# An antibody Fv against a carrier domain

The site on this carrier domain-containing protein posed a mixed chemical problem. A loop with exposed backbone groups and an acidic aspartate ran into a largely hydrophobic helix, so a binder had to accommodate polar and oily surfaces side by side.

Target sequence: MSLTHGKLIGYLRESLNIAHADSESELFSSGLLDSVSMVNLLAFVEQTTGLAIRAEDVTLENFDTPSRIIRFAEASA

Starting Fv: VH: EVQLVESGGGLVQPGGSLRLSCAASGFTLSRYEMHWVRQAPGKGLEWVASINTGRGSISYADSVKGRFTISADTSKNTAYLQMNSLRAEDTAVYYCARLGFNEGPFALDYWGQGTLVTVSS VL: DIQMTQSPSSLSASVGDRVTITCRASQSTLYLLAWYQQKPGKAPKLLIYSTSSRPSGVPSRFSGSRSGTDFTLTISSLQPEDFATYYCQQLSSTSGGRFTFGQGTKVEIK

Backbone model:
């Protein structure tokens, strides 16, 4: 199972209604996600990759942009 | 320094209205989800409402839906809670709080000191 | 809907005691639970986030852990300033973004 930029950006645009999301869009620190959409994004990443995201991994370094999320998923596989 | 200051509490009769304010400093309000949490005298914490102005999303507890309206004025860095059709069970200290991210994703990292609302005949 | 059952509702302990407070979730989709400390007449203060992480300034005697849907706050050596009420909190994504608090645990120092 793999998470690609296309899958992730597609999810952000279509499911979370972030119409202009790109690989470097700040997601958490910009206010584009609320608490519910943050949980849904984490669940999407887990479902797509099969990873169990640890609480300590939920940081801006790992999750604030699509590029960072992809890097986190690859490093954790 | 992050600070949240509530104001607007007071004594009101049942059926009345109040507007609470939460003035934020040390951060840009539109980058964070803001919450109201209340505590009736001698009781536990009860979540009331949230707003994320960056995303344009709002949520309410069932106990206040239809009576309370959360809003914000980003130019004043201030969140508001308009409380209508007040009832005795709405008597509480009302806190505003900020949803954290770096040190507290899905947790309320900063709280105001609260403002007391008393609904009594 | 996620319900948070916190136990005990109150306890008395001596300075130096190890104190354990449990919060049981009826279900959990994520292990992102927070603990708050509230002293009388004061606002709650974030004590633990993400189940086990301490914010800056929180003493190391406070720790959090999880086993299944049971979340535990431990105070390894109770101090006089730890007299307070403690609340757990979790987000319910299935209920439209509602935050849920446990009922609270009052800790009294003998």
């Amino acid at each position: 199972m793999s998470l690609t930029h296309g899958k992730l950006i597609g999810y952000l645009r279509e499911s979370l209604n972030i119409a202009h999301a790109d690989s470097e869009s700040e997601l958490f620190s910009s206010g584009l996600l609320d608490s519910v959409s943050m949980v849904n994004l984490l669940a999407f990443v887990e479902q797509t990759t099969g990873l169990a995201i640890r609480a300590e991994d939920v940081t801006l370094e790992n999750f604030d942009t699509p590029s960072r999320i992809i890097r986190f998923a690859e490093a954790s596989a | 320094e992050v600070q949240l200051v509530e104001s607007g509490g007071g004594l009101v009769q049942p059926g009345g209205s109040l507007r609470l304010s939460c003035a934020a400093s040390g951060f840009t309000l539109s980058r964070y989800e803001m919450h109201w949490v209340r505590q009736a005298p001698g009781k536990g914490l009860e979540w009331v409402a949230s707003i994320n102005t960056g995303r344009g999303s709002i949520s309410y507890a069932d106990s206040v839906k239809g009576r309370f309206t959360i809003s914000a004025d980003t130019s004043k860095n201030t969140a508001y809670l308009q409380m209508n059709s007040l009832r005795a069970e709405d008597t509480a200290v009302y806190y505003c709080a900020r949803l954290g991210f770096n040190e507290g994703p899905f947790a309320l990292d900063y709280w105001g000191q609260g403002t007391l609302v008393t609904v009594s005949s | 809907d996620i319900q948070m059952t916190q136990s005990p509702s109150s306890l008395s302990a001596s300075v130096g005691d190890r104190v354990t407070i449990t919060c049981r979730a009826s279900q959990s989709t994520l292990y992102l639970l927070a603990w708050y400390q509230q002293k009388p007449g004061k606002a709650p203060k974030l004590l633990i986030y993400s189940t086990s992480s301490r914010p800056s300034g929180v003493p190391s005697r406070f720790s959090g852990s999880r086993s299944g849907t049971d979340f535990t706050l431990t105070i390894s050596s109770l101090q006089p300033e730890d007299f307070a009420t403690y609340y757990c909190q979790q987000l319910s994504s299935t209920s439209g973004g509602r935050f849920t608090f446990g009922q609270g645990t009052k800790v009294e120092i003998k």

All structures and binding outcomes here were computational estimates, and none was measured. Numbering is sequential along each chain. Antibody residues are labelled heavy-chain or light-chain, and unlabelled residues belong to the target. Each round was compared with the baseline, the best design up to that point.

## The D34 loop and the adjoining helix

Round 1 tested heavy-chain S57G, at a CDR-H2 serine that hydrogen-bonded to D34. The mutation was predicted to make binding much weaker. Glycine hardly reached D34, and having no side chain may have left the loop both less supported and more flexible.

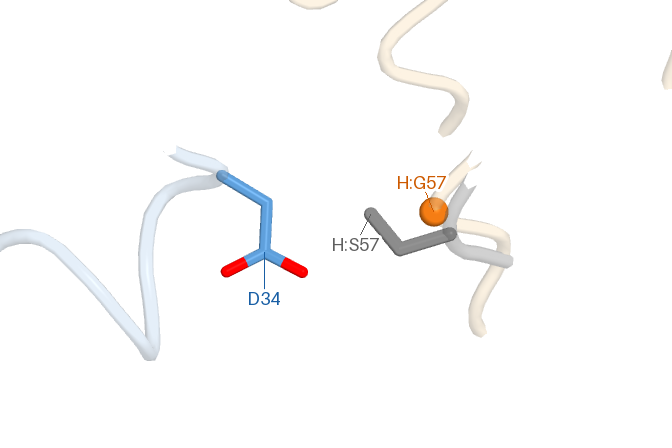
Heavy-chain S57G beside D34, with the old side chain gray, the new one orange and target residues blue. The close-ups each come from a single predicted structure, whose polar contacts are dashed; the text follows the consensus of the predictions, so the two can differ.

Round 2 paired heavy-chain F106W with light-chain S93L. The CDR-H3 phenylalanine had rested on M38, V39 and L42, and the serine on V39. In the model, the pair appeared to impair binding. The leucine still met V39, while tryptophan lay against F28, M38 and V58. The larger ring may have fitted poorly, but neither mutation was tested alone.

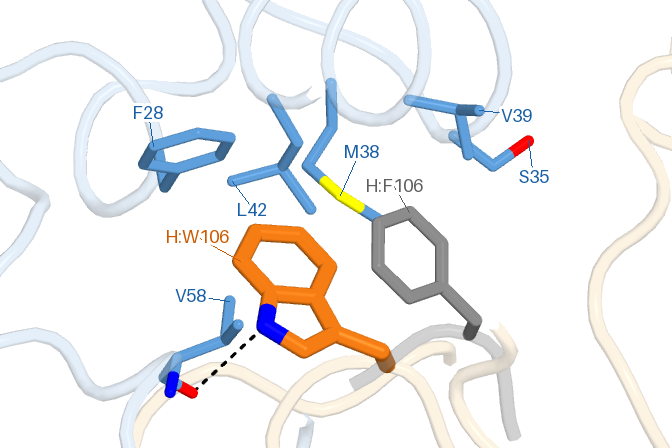
Heavy-chain F106W among F28, M38, V39, L42 and V58.

Round 3 introduced heavy-chain S30L in CDR-H1, where serine only grazed the target's S30 and G31. This variant was predicted to be less able to bind. Leucine gained no real packing, and heavy-chain R55 lost a backbone hydrogen bond to G31. The contacts did not clearly explain the decline.

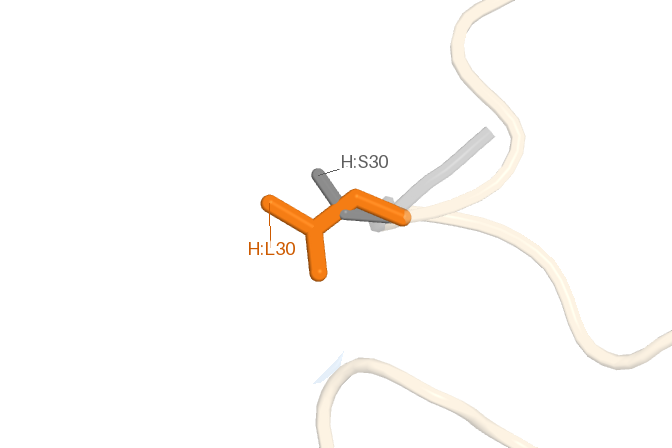
Heavy-chain S30L, with no target residue close enough to draw.

Round 4 combined heavy-chain E33D and R55L. The glutamate had hydrogen-bonded to S35, despite lying near the like-charged D34. The arginine had formed a salt bridge with D34 and hydrogen bonds to the backbone of L16 and L32. Together the mutations made predicted binding much weaker, and no reliable pose emerged. Shortening one polar side chain and removing another's charge could each have contributed.

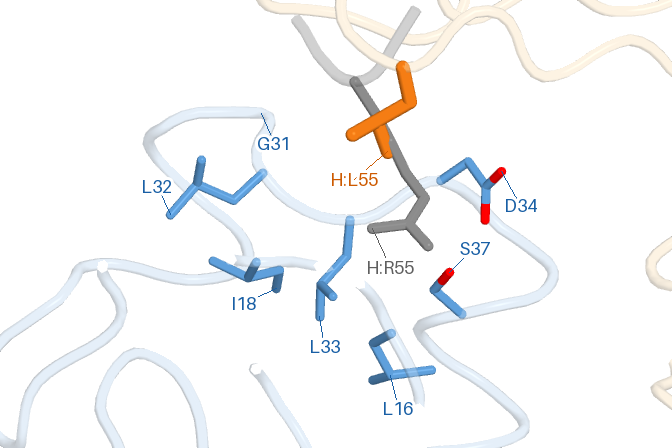
Heavy-chain R55L near L16, L32, L33 and D34.

Round 5 tried heavy-chain G54R, at a CDR-H2 glycine that barely reached G31. It appeared to improve modelled binding and joined the baseline. Arginine hydrogen-bonded to the backbone of the target's S30 and lay along G31 and L32. These additions probably outweighed the loss of the backbone bond between heavy-chain R55 and G31.

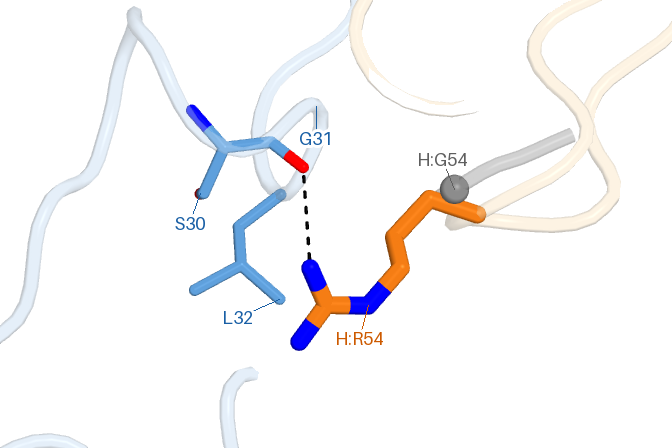
Heavy-chain G54R beside the target's S30, G31 and L32.

Round 6 made heavy-chain F106L, replacing a ring that now touched S35, M38, V39 and L42. The variant was expected to bind about as well, and the baseline stayed unchanged. Leucine retained only S35 and M38, suggesting that hydrophobic cover there mattered more than reaching V39 and L42.

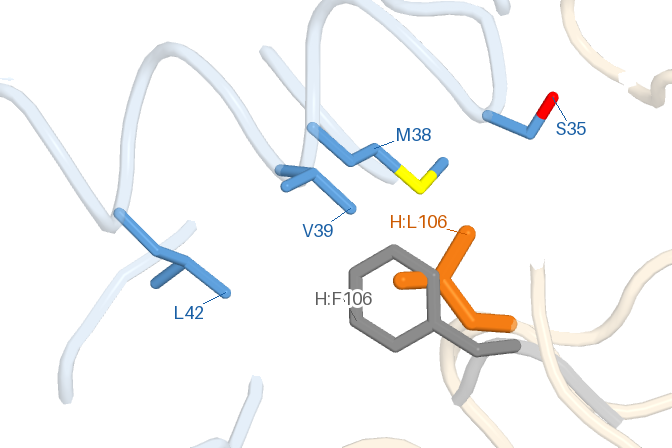
Heavy-chain F106L facing S35, M38, V39 and L42.

## The loop from E26 to D34

Round 7 joined heavy-chain R31H and N52F. The arginine had formed a salt bridge with E26, bonded to the S29 backbone and touched the target's S30. The asparagine had bonded to the backbone of G31 and L33 and rested on D34. The pair made computed binding weaker. Histidine merely brushed G31, phenylalanine lay against G31, L33 and D34, and the pose shifted. Either lost arginine contacts or the ring's bulk could have been responsible.

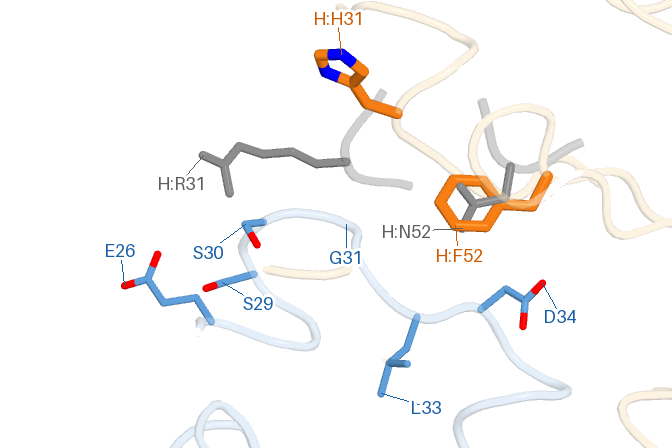
Heavy-chain N52F and R31H near E26, S29, G31, L33 and D34.

Round 8 combined heavy-chain R55K and L99F. The arginine had engaged D34 and the backbone of L16 and L32, while the leucine touched S35. The pair appeared to impair predicted binding. Phenylalanine added contact with M38. Lysine kept the L16 bond but lost the L32 bond and the salt bridge. Its single amino group may have been a poor substitute for arginine's broad guanidinium, although the two mutations were not separated.

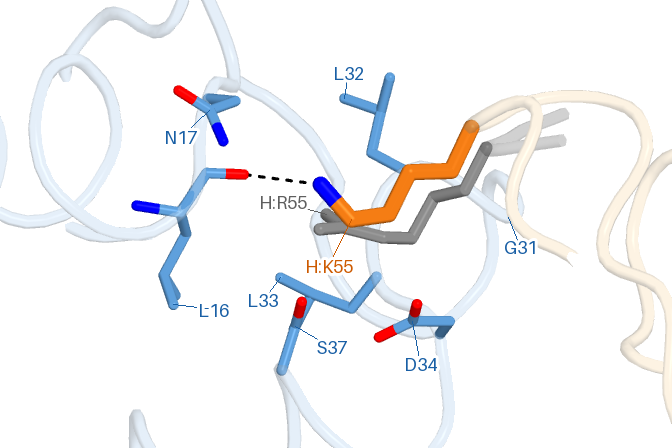
Heavy-chain R55K near L16, L32, L33 and D34.

Round 9 tested heavy-chain R31G, removing the side chain that reached E26, S29 and the target's S30. The variant was predicted to be far less able to bind. Glycine only skimmed the stretch from F28 to G31, so arginine's reach and polar contacts had probably helped secure this edge.

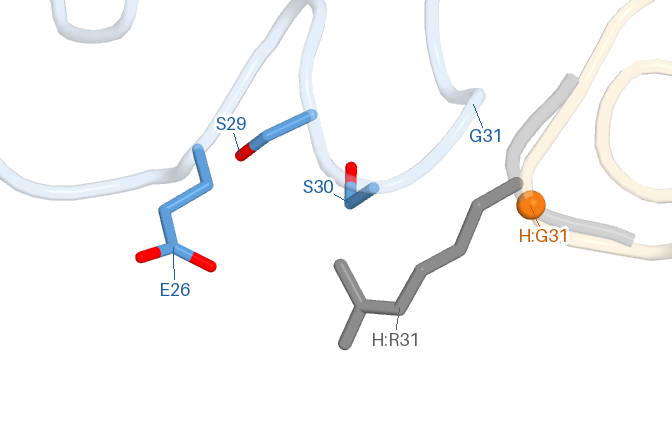
Heavy-chain R31G beside the target's E26, S29, S30 and G31.

Round 10 applied heavy-chain R55S to the arginine linking D34 with the backbone of L16 and L32. It made predicted binding much weaker. Serine scarcely touched G31, L32 and D34, and was evidently too short to replace those links.

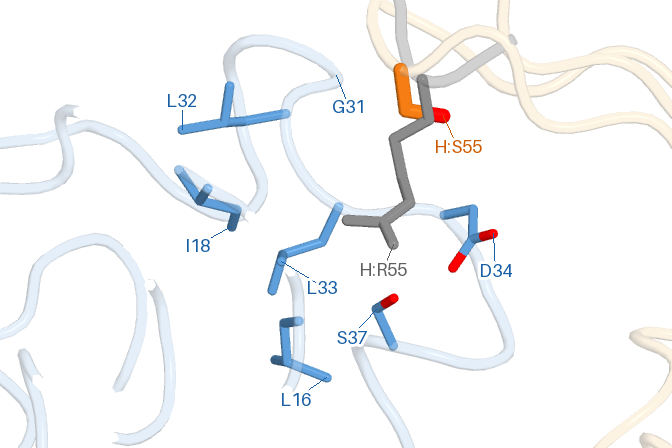
Heavy-chain R55S near L16, G31, L32 and D34.

## The M38 face and the backbone around L32

Round 11 tried heavy-chain F106Y, adding a hydroxyl to the ring on S35, M38, V39 and L42. In the model, it appeared to impair binding severely. Tyrosine settled against F28 and M38 instead. Since leucine had been tolerated, the likely problem was fitting a longer, polar-tipped side chain into a hydrophobic spot.

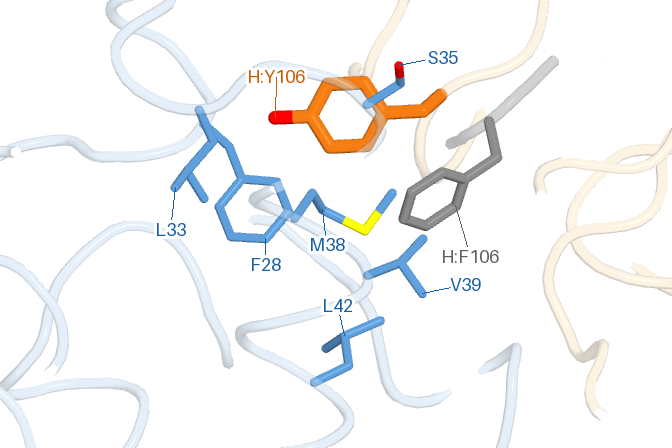
Heavy-chain F106Y among F28, S35, M38, V39 and L42.

Round 12 tested heavy-chain R55L alone, again replacing the partner of D34, L16 and L32. The variant was expected to be far less able to bind. Leucine lay against L32, L33 and D34 but formed no hydrogen bonds or salt bridge, suggesting that packing alone was insufficient here.

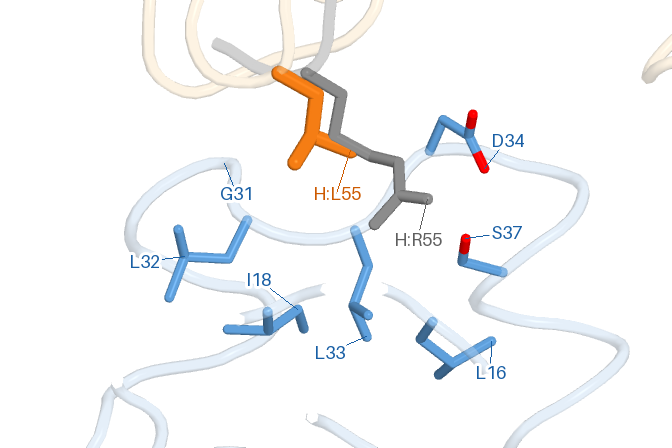
Heavy-chain R55L beside L16, L32, L33 and D34.

Round 13 placed heavy-chain R55H at the same junction of D34 and the L16 and L32 backbone. It made computed binding much weaker. Histidine touched L32, L33 and D34 and found a hydrogen bond to S37. Being shorter and mostly neutral, it probably could not replace arginine's salt bridge and backbone bonds.

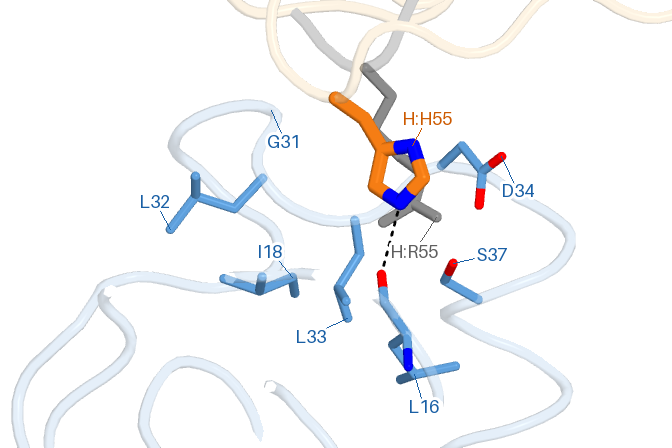
Heavy-chain R55H near L32, L33, D34 and S37.

## The F28 patch and the surroundings of D34

Round 14 paired heavy-chain S57A and F101M. The serine had hydrogen-bonded to D34, and the phenylalanine had covered F28, V58, T59 and L60. The pair appeared to improve predicted binding, and both entered the baseline. Alanine rested on D34, while methionine met F28, S29 and L60. Neither could be credited alone, but the serine's hydrogen bond was dispensable in this combination. That suggested glycine had suffered from flexibility or lost packing.

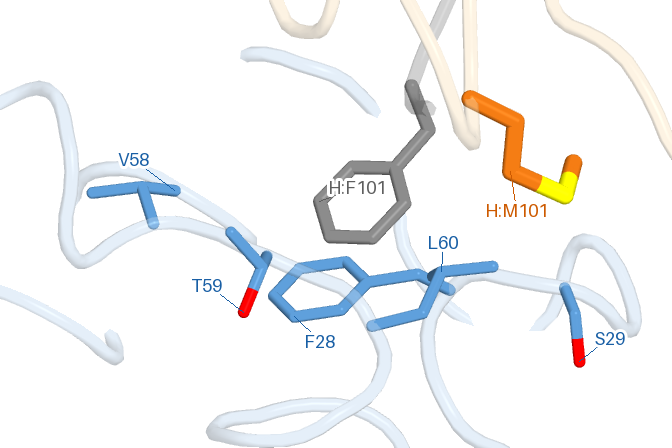
Heavy-chain F101M near F28, S29, V58, T59 and L60.

Round 15 combined heavy-chain F106Y with light-chain F99Y. The first ring had covered S35, M38, V39 and L42, while the second only grazed S35. The variant was predicted to be far less able to bind, and it yielded no dependable pose. The heavy-chain tyrosine had already fared badly alone, so the light-chain mutation's effect remained unknown.

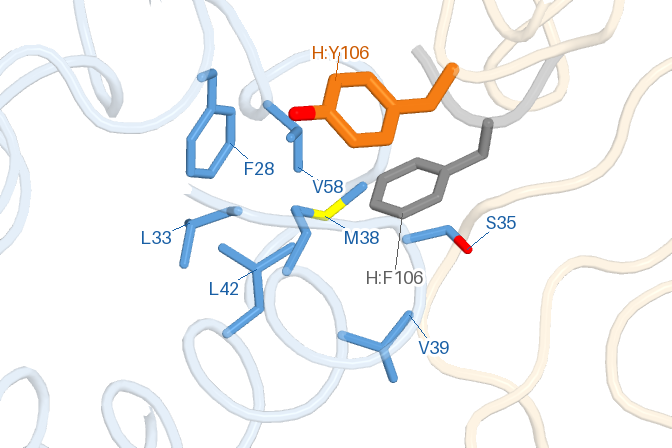
Heavy-chain F106Y near F28, S35, M38, V39 and L42.

Round 16 tested heavy-chain S30N, at the serine skirting the target's S30 and G31. It made predicted binding essentially no different and was not kept. Asparagine stayed just as peripheral. Set beside the leucine result, this hinted that the position suited small polar residues.

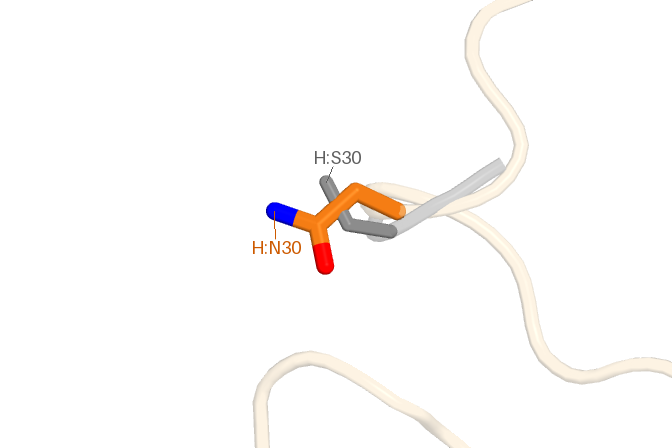
Heavy-chain S30N, with no target residue near enough to be shown.

Round 17 introduced heavy-chain N52L, where asparagine had bonded to the G31 and L33 backbone and touched D34. It appeared to improve modelled binding and was kept. Leucine lay against G31 and D34 without those bonds, and heavy-chain M101 lost contact with L60. The contacts did not explain the gain, though leucine may have been easier to bury than an amide.

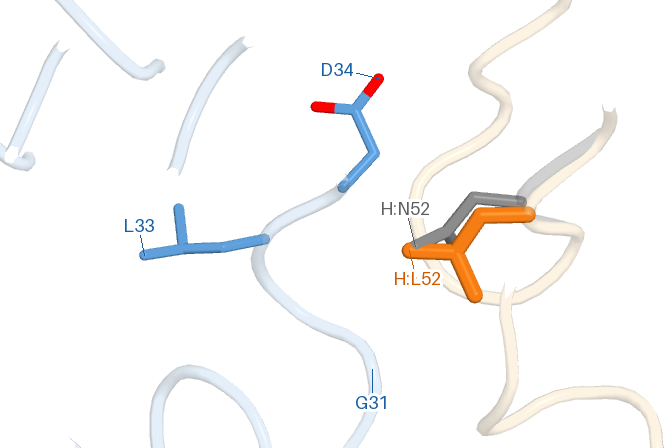
Heavy-chain N52L beside G31, L33 and D34.

## What the site favored

The best design carried heavy-chain N52L, G54R, S57A and F101M, with the light chain unchanged. Its interface was modelled with confidence, and it was predicted to bind far better than the starting Fv.

Final Fv: VH: EVQLVESGGGLVQPGGSLRLSCAASGFTLSRYEMHWVRQAPGKGLEWVASILTRRGAISYADSVKGRFTISADTSKNTAYLQMNSLRAEDTAVYYCARLGMNEGPFALDYWGQGTLVTVSS VL: DIQMTQSPSSLSASVGDRVTITCRASQSTLYLLAWYQQKPGKAPKLLIYSTSSRPSGVPSRFSGSRSGTDFTLTISSLQPEDFATYYCQQLSSTSGGRFTFGQGTKVEIK

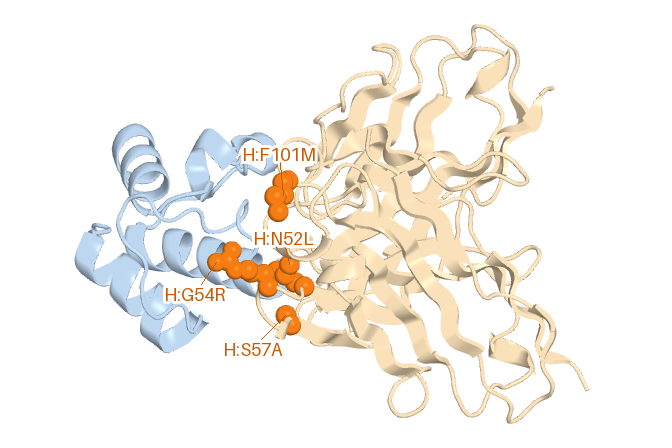
The final complex, with the target pale blue, the binder pale orange and side chains that differ from the start as orange spheres.

Around the target loop, the predictions favored arginines. Heavy-chain R55 paired with D34 and bonded to the L16 and L32 backbone, while heavy-chain R54 reached the backbone of the target's S30. Heavy-chain R31 also seemed worth keeping, although in the final model it retained only its packing against the target's S30.

Next to D34, the models favored leucine at heavy-chain 52 and accepted alanine at heavy-chain 57, the latter tested only alongside the heavy-chain M101 that covered F28 and S29. The M38 face suited phenylalanine or leucine at heavy-chain 106. Heavy-chain E33 bonded to S35, and light-chain L30, L32, S50 and L91 together covered S35, V39, L42, A55 and V58, but none of these five residues was varied alone.

The predictions argued against replacing heavy-chain R55, and against glycine at heavy-chain 31 or 57, leucine at heavy-chain 30 and tyrosine at heavy-chain 106. Tryptophan at heavy-chain 106 and phenylalanine at heavy-chain 52 were also doubtful, though each was seen only with a second mutation.